# Mutating a minibinder against a bacterial DUF6036 protein

The target is a DUF6036 domain-containing protein from bacteria.

Target sequence: MLTSPDFRDLLKIFKKHSIRYLVVGGYAVMKYSEPRFTKDLDVLIATDQENANGVYSALKEFGAPLENLTAEDFAHKGYFYQMGRPPLRVDIMMSIPGVDFDEVWQNREVVILDDLQIFFISRADLIRAKEASGRPQDKIDAENLKKAGQLD

Starting binder sequence: DRILEEMEARKIELAREMLRAIQAGDKERLRALRAEHKEVERRYLERKYAAQAAGEADMGPVFGISDDYADAFLNSQ

All structures and binding outcomes here are computed predictions, and none has been measured.

Trial 1. A9L and L19P both change the binder's first helix, where A9 only grazes the target's N68 and L19 rests against its H76 and Y79. Computed binding goes down sharply, so the starting design remains the incumbent, the best so far. L9 reaches N68 more fully, but P19 loses H76. Proline lacks the backbone NH that a helix needs, which makes it the likelier culprit, though the pair is not separated.

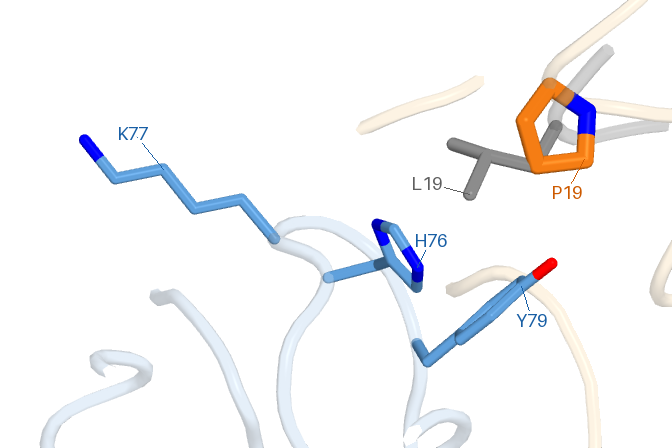
L19P beside the target's H76, K77 and Y79, with the old side chain in gray, the new one in orange and target residues in blue. Throughout, dashed lines are the polar contacts of just the one model drawn; the description keeps to bonds found in a majority of the models.

Trial 2. Y69H replaces a tyrosine in the binder's third helix that lies against the target's K77 and G78. Computed binding goes down, and the tyrosine stays. Histidine holds on to G78 but loses K77. Its smaller, more polar ring is probably a poorer cover for the hydrocarbon stretch of that lysine.

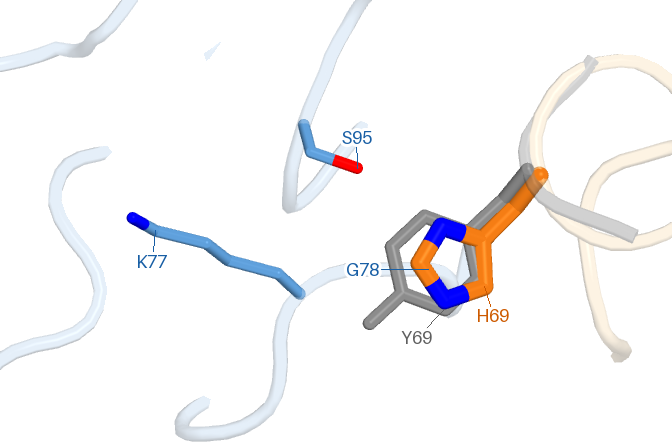
Y69H with the target's K77, G78 and S95.

Trial 3. K48F in the binder's second helix comes with G60W in its strand. Neither old residue has a lasting contact with the target. Computed binding goes up, and both mutations join the incumbent. F48 stays out of contact, while W60 forms a backbone hydrogen bond with the target's G84 and lies against G84, P86 and R89. The binder's M59 also gains target G84, and its F63 gains target Y81. A longer strand pairing could explain the rise, but neither mutation can be credited separately.

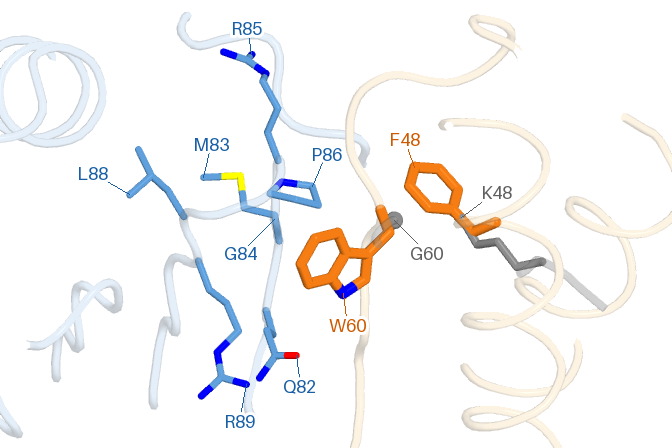
G60W and K48F, with the target's Q82, G84, P86 and R89 among the residues drawn.

Trial 4. I65Y alters a binder strand residue that leans on the target's Y79. The result is a drop in computed binding, and I65 is kept. Tyrosine touches both G78 and Y79, and the binder's S66 and Y69 add contacts with target G78 and S95, respectively. The extra contacts don't explain the drop. Perhaps a compact, beta-branched side chain supports the strand better.

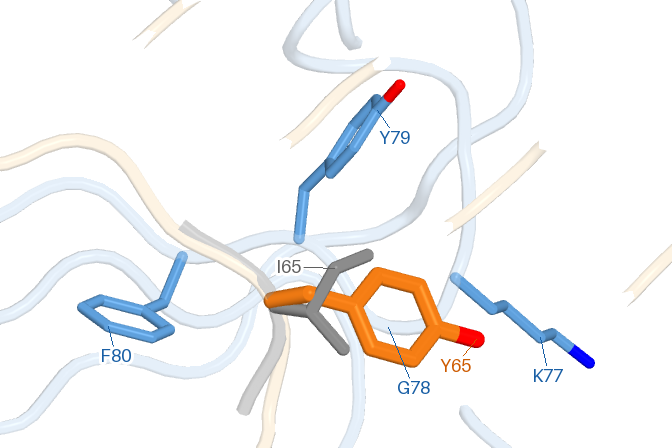
I65Y with the target's K77, G78, Y79 and F80.

Trial 5. L19F and I65G change two binder residues that share the target's Y79, with L19 also touching H76. Computed binding falls steeply, and neither is adopted. F19 keeps both of leucine's partners, whereas G65 only skims the target's G78, Y79 and F80. Glycine uncovers Y79 and tends to loosen strands, so it is the more natural suspect, although F19 may contribute.

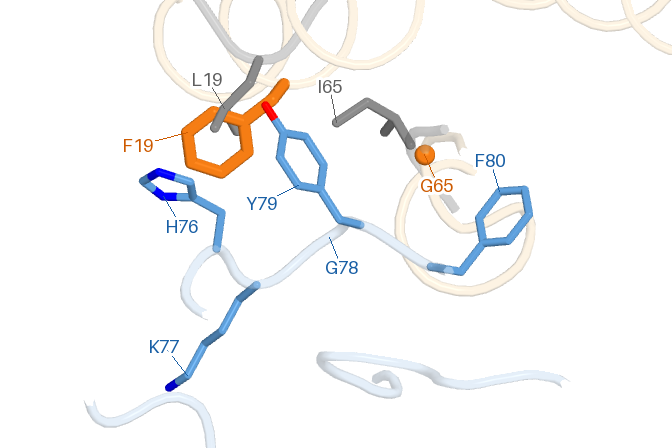
L19F and I65G with target residues H76 through F80.

Trial 6. D58F removes a binder loop aspartate that forms a salt bridge with the target's R85. F63I replaces a strand phenylalanine nestled among the target's L69, D73, Y79 and Y81. Computed binding goes far down, and the pair is dropped. F58 hardly reaches the target's G84 and R85, I63 misses Y81, and the binder's V62 loses target F80. The lost charge pair, the less well filled pocket or both could be responsible.

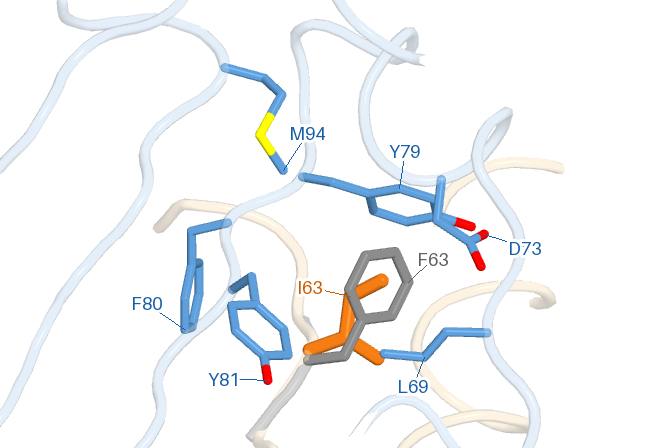
F63I with the target's L69, D73, Y79 and Y81 among the residues drawn.

Trial 7. R16E reverses a charge in the binder's first helix. The arginine forms a salt bridge with the target's D73 and a hydrogen bond to the backbone of its N68. This single mutation sends computed binding down sharply, so R16 stays. Glutamate makes neither interaction and places a negative charge near D73. Trading attraction for repulsion is the likely cause, and a new contact between binder D58 and target R85 does not make up for it.

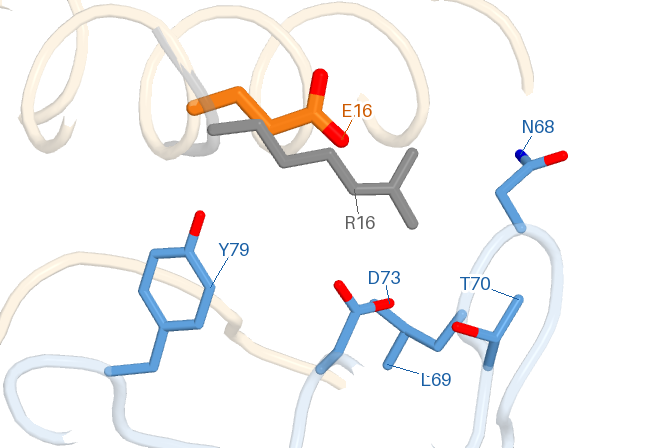
R16E with the target's N68, L69, T70, D73 and Y79.

Trial 8. L19I reshapes the binder's contact with target H76 and Y79. It comes with D68G in the third helix, where the aspartate touches the target's P97 and pairs with its R135. Computed binding drops heavily, leaving the incumbent in place. I19 keeps its neighbors and adds target G78, but G68 has no lasting contact. The binder's F63 and I65 also lose target Y81 and Y79, respectively, while its W60 gains Q82. Both new residues favor a helix less than the old ones, so either may share the blame with the lost salt bridge.

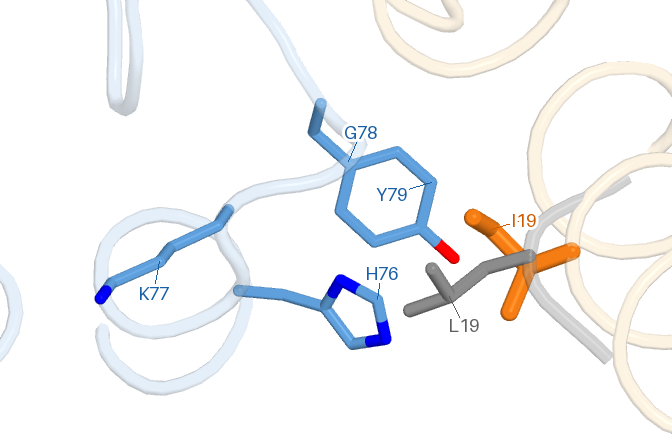
L19I with the target's H76, K77, G78 and Y79.

Trial 9. F63L changes the binder's ring among target L69, D73, Y79 and Y81, and D68N neutralizes its aspartate beside target P97 and R135. There is a large fall in computed binding, and both are discarded. N68 of the binder still touches P97 but forms no salt bridge. L63 misses Y81, as does the binder's P61. This echoes trials 6 and 8, suggesting that the ring, the charge or both matter.

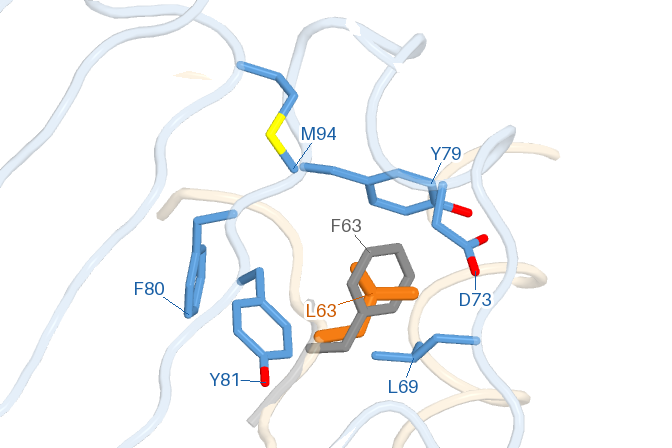
F63L with the target's L69, D73, Y79 and Y81 among the residues drawn.

Trial 10. L19S, on its own, puts a small polar side chain where the binder's leucine meets target H76 and Y79. Computed binding goes down steeply, so leucine remains. Serine touches only Y79, and the binder's F63 loses target Y81, although its D58 gains a contact with R85. Position 19 apparently needs enough bulk to span the two target rings.

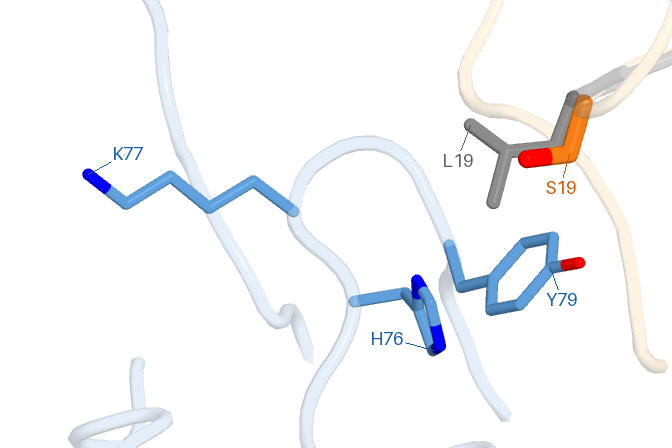
L19S with the target's H76, K77 and Y79.

Trial 11. W60G takes away the binder tryptophan that sits by target G84, P86 and R89, with its backbone bonded to G84. D67Y replaces a third-helix residue that just brushes target R135. Computed binding is about the same, and the incumbent stands. G60 only grazes R89, and Y67 has no stable contact. The binder also loses its I12 contact with target N68, its M59 contact with G84 and its D58 bridge to R85, while I65 gains G78. These losses don't account for the level result, which casts doubt on tryptophan as the sole source of the gain in trial 3.

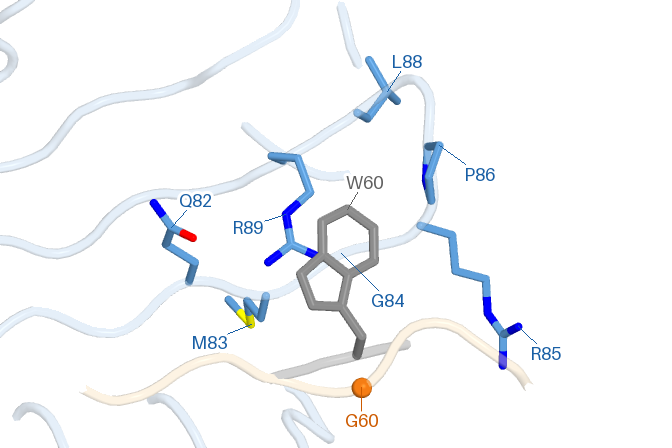
W60G with the target's Q82, G84, P86 and R89 among the residues drawn.

Trial 12. D58W swaps out the binder loop aspartate that pairs with target R85. Down goes computed binding, and D58 is retained. Tryptophan lies against R85 but cannot offset its charge. An acid seems to suit this spot better than a bulky ring, though trial 11 suggests that the salt bridge is not the whole explanation.

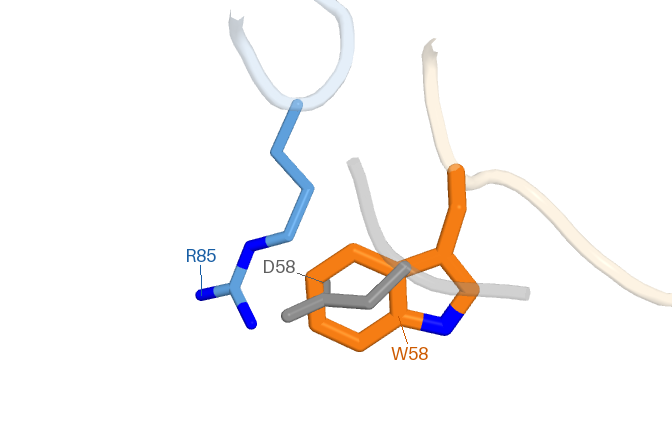
D58W with the target's R85.

Trial 13. Q52Y changes a second-helix residue of the binder that faintly touches target P86. P61K changes a strand proline lying against target P65 and Y81. Computed binding goes up sharply, and both mutations enter the incumbent. Y52 settles against P86, joined by the binder's F48 and Y49, while W60 gains target Q82. K61 keeps proline's partners, adds target L69, and engages target E67 through a salt bridge and a hydrogen bond to its backbone. Aromatic rings stack well on proline, and removing a proline can relax a strand, so either mutation could be behind the gain.

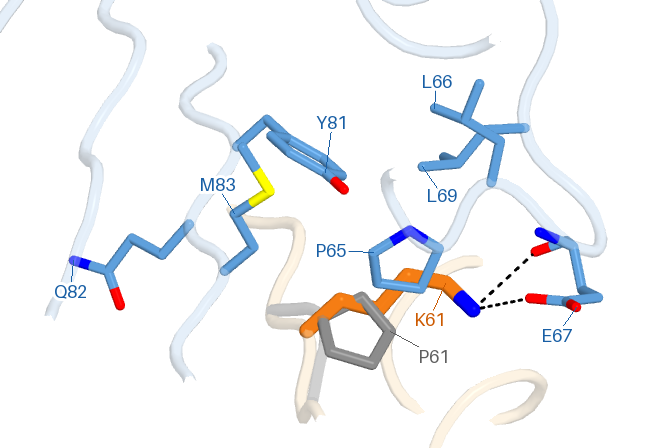
P61K with the target's P65, E67, L69 and Y81 among the residues drawn.

Trial 14. E5R reverses a charge near the start of the binder's first helix, at a position with no regular target contact. Computed binding holds about level, and the mutation is not carried forward. The arginine only brushes the target's E67. An opposite charge at the exposed rim probably contributes little without a settled pairing.

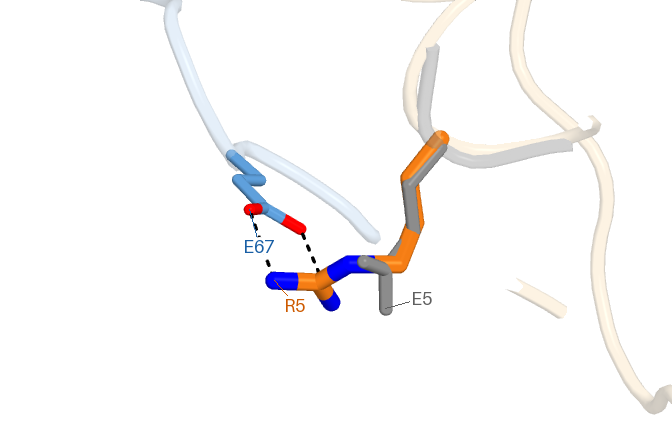
E5R with the target's E67.

Trial 15. K11M replaces a lysine in the binder's first helix that has no persistent contact with the target. Computed binding goes up, and M11 becomes part of the incumbent. Methionine makes no lasting contact either, but the binder's A15, one turn along, now touches target Y79. The benefit may be indirect, with methionine steadying the helix or shifting how it sits.

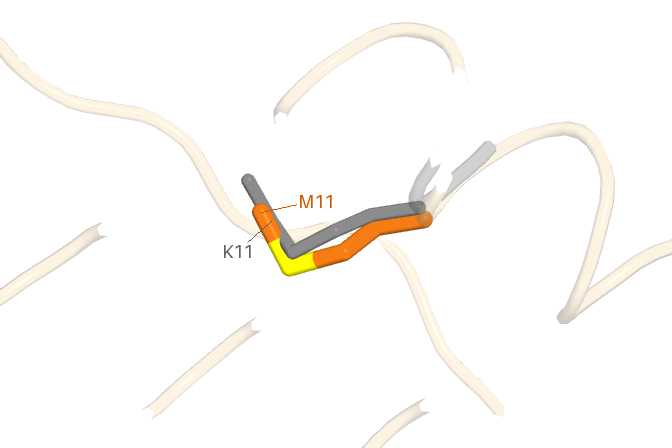
K11M, with no target residue close enough to be drawn.

Trial 16. Y52L replaces the binder tyrosine that covers target P86 and hydrogen bonds to its backbone. M59D replaces a loop methionine touching target P65, M83, G84 and R85. Computed binding barely moves, so the incumbent is unchanged. L52 keeps the P86 contact without the hydrogen bond. D59 retains P65 and R85 and takes over the R85 salt bridge from the binder's D58, while K61 adds contact with target E67. These gains and losses may roughly cancel.

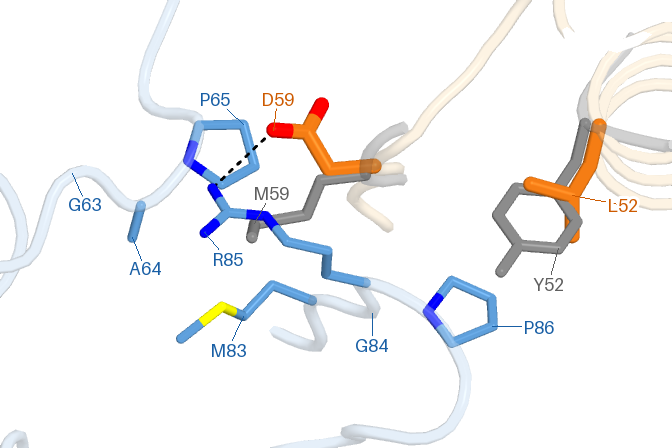
M59D and Y52L, with the target's P65, M83, G84, R85 and P86 among the residues drawn.

Trial 17. L19Y enlarges the binder residue against target H76 and Y79, and Y49H shrinks a second-helix ring against target P86. Computed binding shows no real change, and neither is kept. Y19 touches both target rings and hydrogen bonds to H76, although the binder's A15 loses Y79. H49 still reaches P86. Position 19 seems able to hold an aromatic ring, which points further toward I65G as the trouble in trial 5.

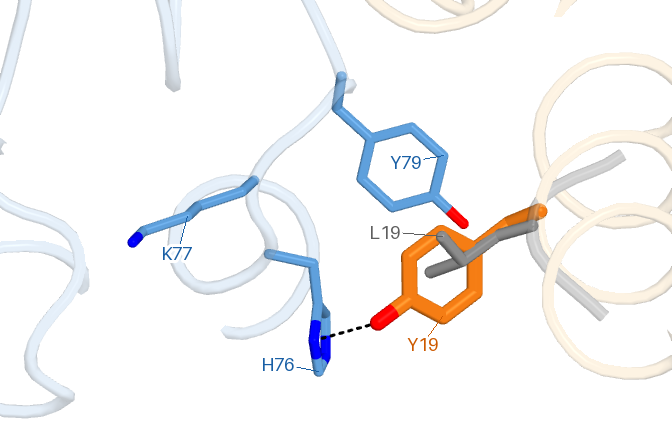
L19Y with the target's H76, K77 and Y79.

Trial 18. W60M and K61Y change neighbors in the binder's strand. W60 touches target Q82, M83, G84 and R89, with a backbone bond to G84. K61 touches target P65, L69 and Y81 and bonds to the backbone of E67. Computed binding stays about where it was, and the incumbent holds. M60 and Y61 preserve all these interactions, Y61 adds target M83, and the binder's Y52 gains R85. Reach and hydrogen bonding probably matter more here than the tryptophan ring or the lysine charge.

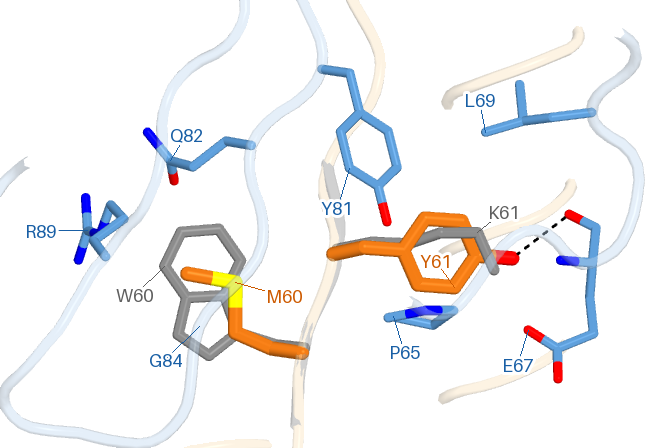
K61Y and W60M, with the target's P65, E67, Y81, Q82, G84 and R89 among the residues drawn.

The best design overall is the incumbent from trial 15, carrying K11M, K48F, Q52Y, G60W and P61K. Its computed binding is far above that of the starting design, and its interface is predicted with confidence.

Final binder sequence: DRILEEMEARMIELAREMLRAIQAGDKERLRALRAEHKEVERRYLERFYAAYAAGEADMWKVFGISDDYADAFLNSQ

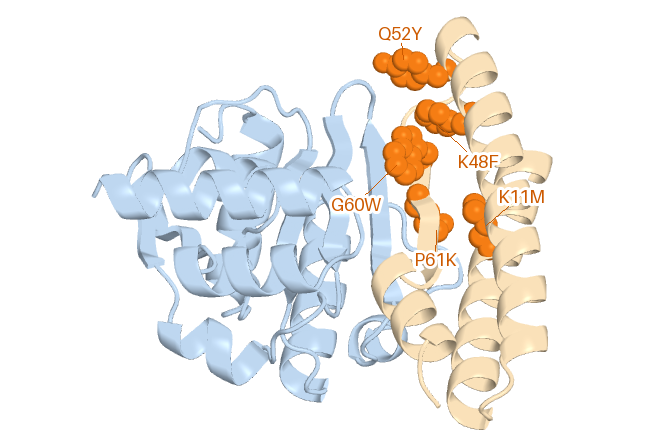
The final complex, with the target in pale blue, the binder in pale orange and the side chains that differ from the start as orange spheres.

For this target, the predictions favor a binder strand that pairs with the target's own. The backbones of binder W60, V62, G64 and S66 bond to target G84, Q82, F80 and G78, respectively. Along that strand, they favor phenylalanine at 63, among target L69, Y79 and Y81, and compact isoleucine at 65. The evidence for F63 comes only from paired mutations. Positions 60 and 61 look more permissive, accepting methionine and tyrosine together in place of tryptophan and lysine.

On the binder's first helix, the predictions favor arginine at 16 facing target D73, and a sizable, mostly hydrophobic side chain at 19 across H76 and Y79. Methionine at 11 helps from outside the interface. On the second helix, the best design gathers F48, Y49 and Y52 around target P86, though leucine at 52 and histidine at 49 are each tolerated in a pair. At the edges, the favored residues are Y69 against target K77, an acid at 58 or 59 near R85 and, less certainly, an acid at 68 near R135.

The predictions argue against a negative charge at binder position 16, serine at 19, tryptophan at 58, tyrosine at 65 and histidine at 69. Paired trials also caution against proline at 19, glycine at 65 or 68, and aliphatic replacements for F63.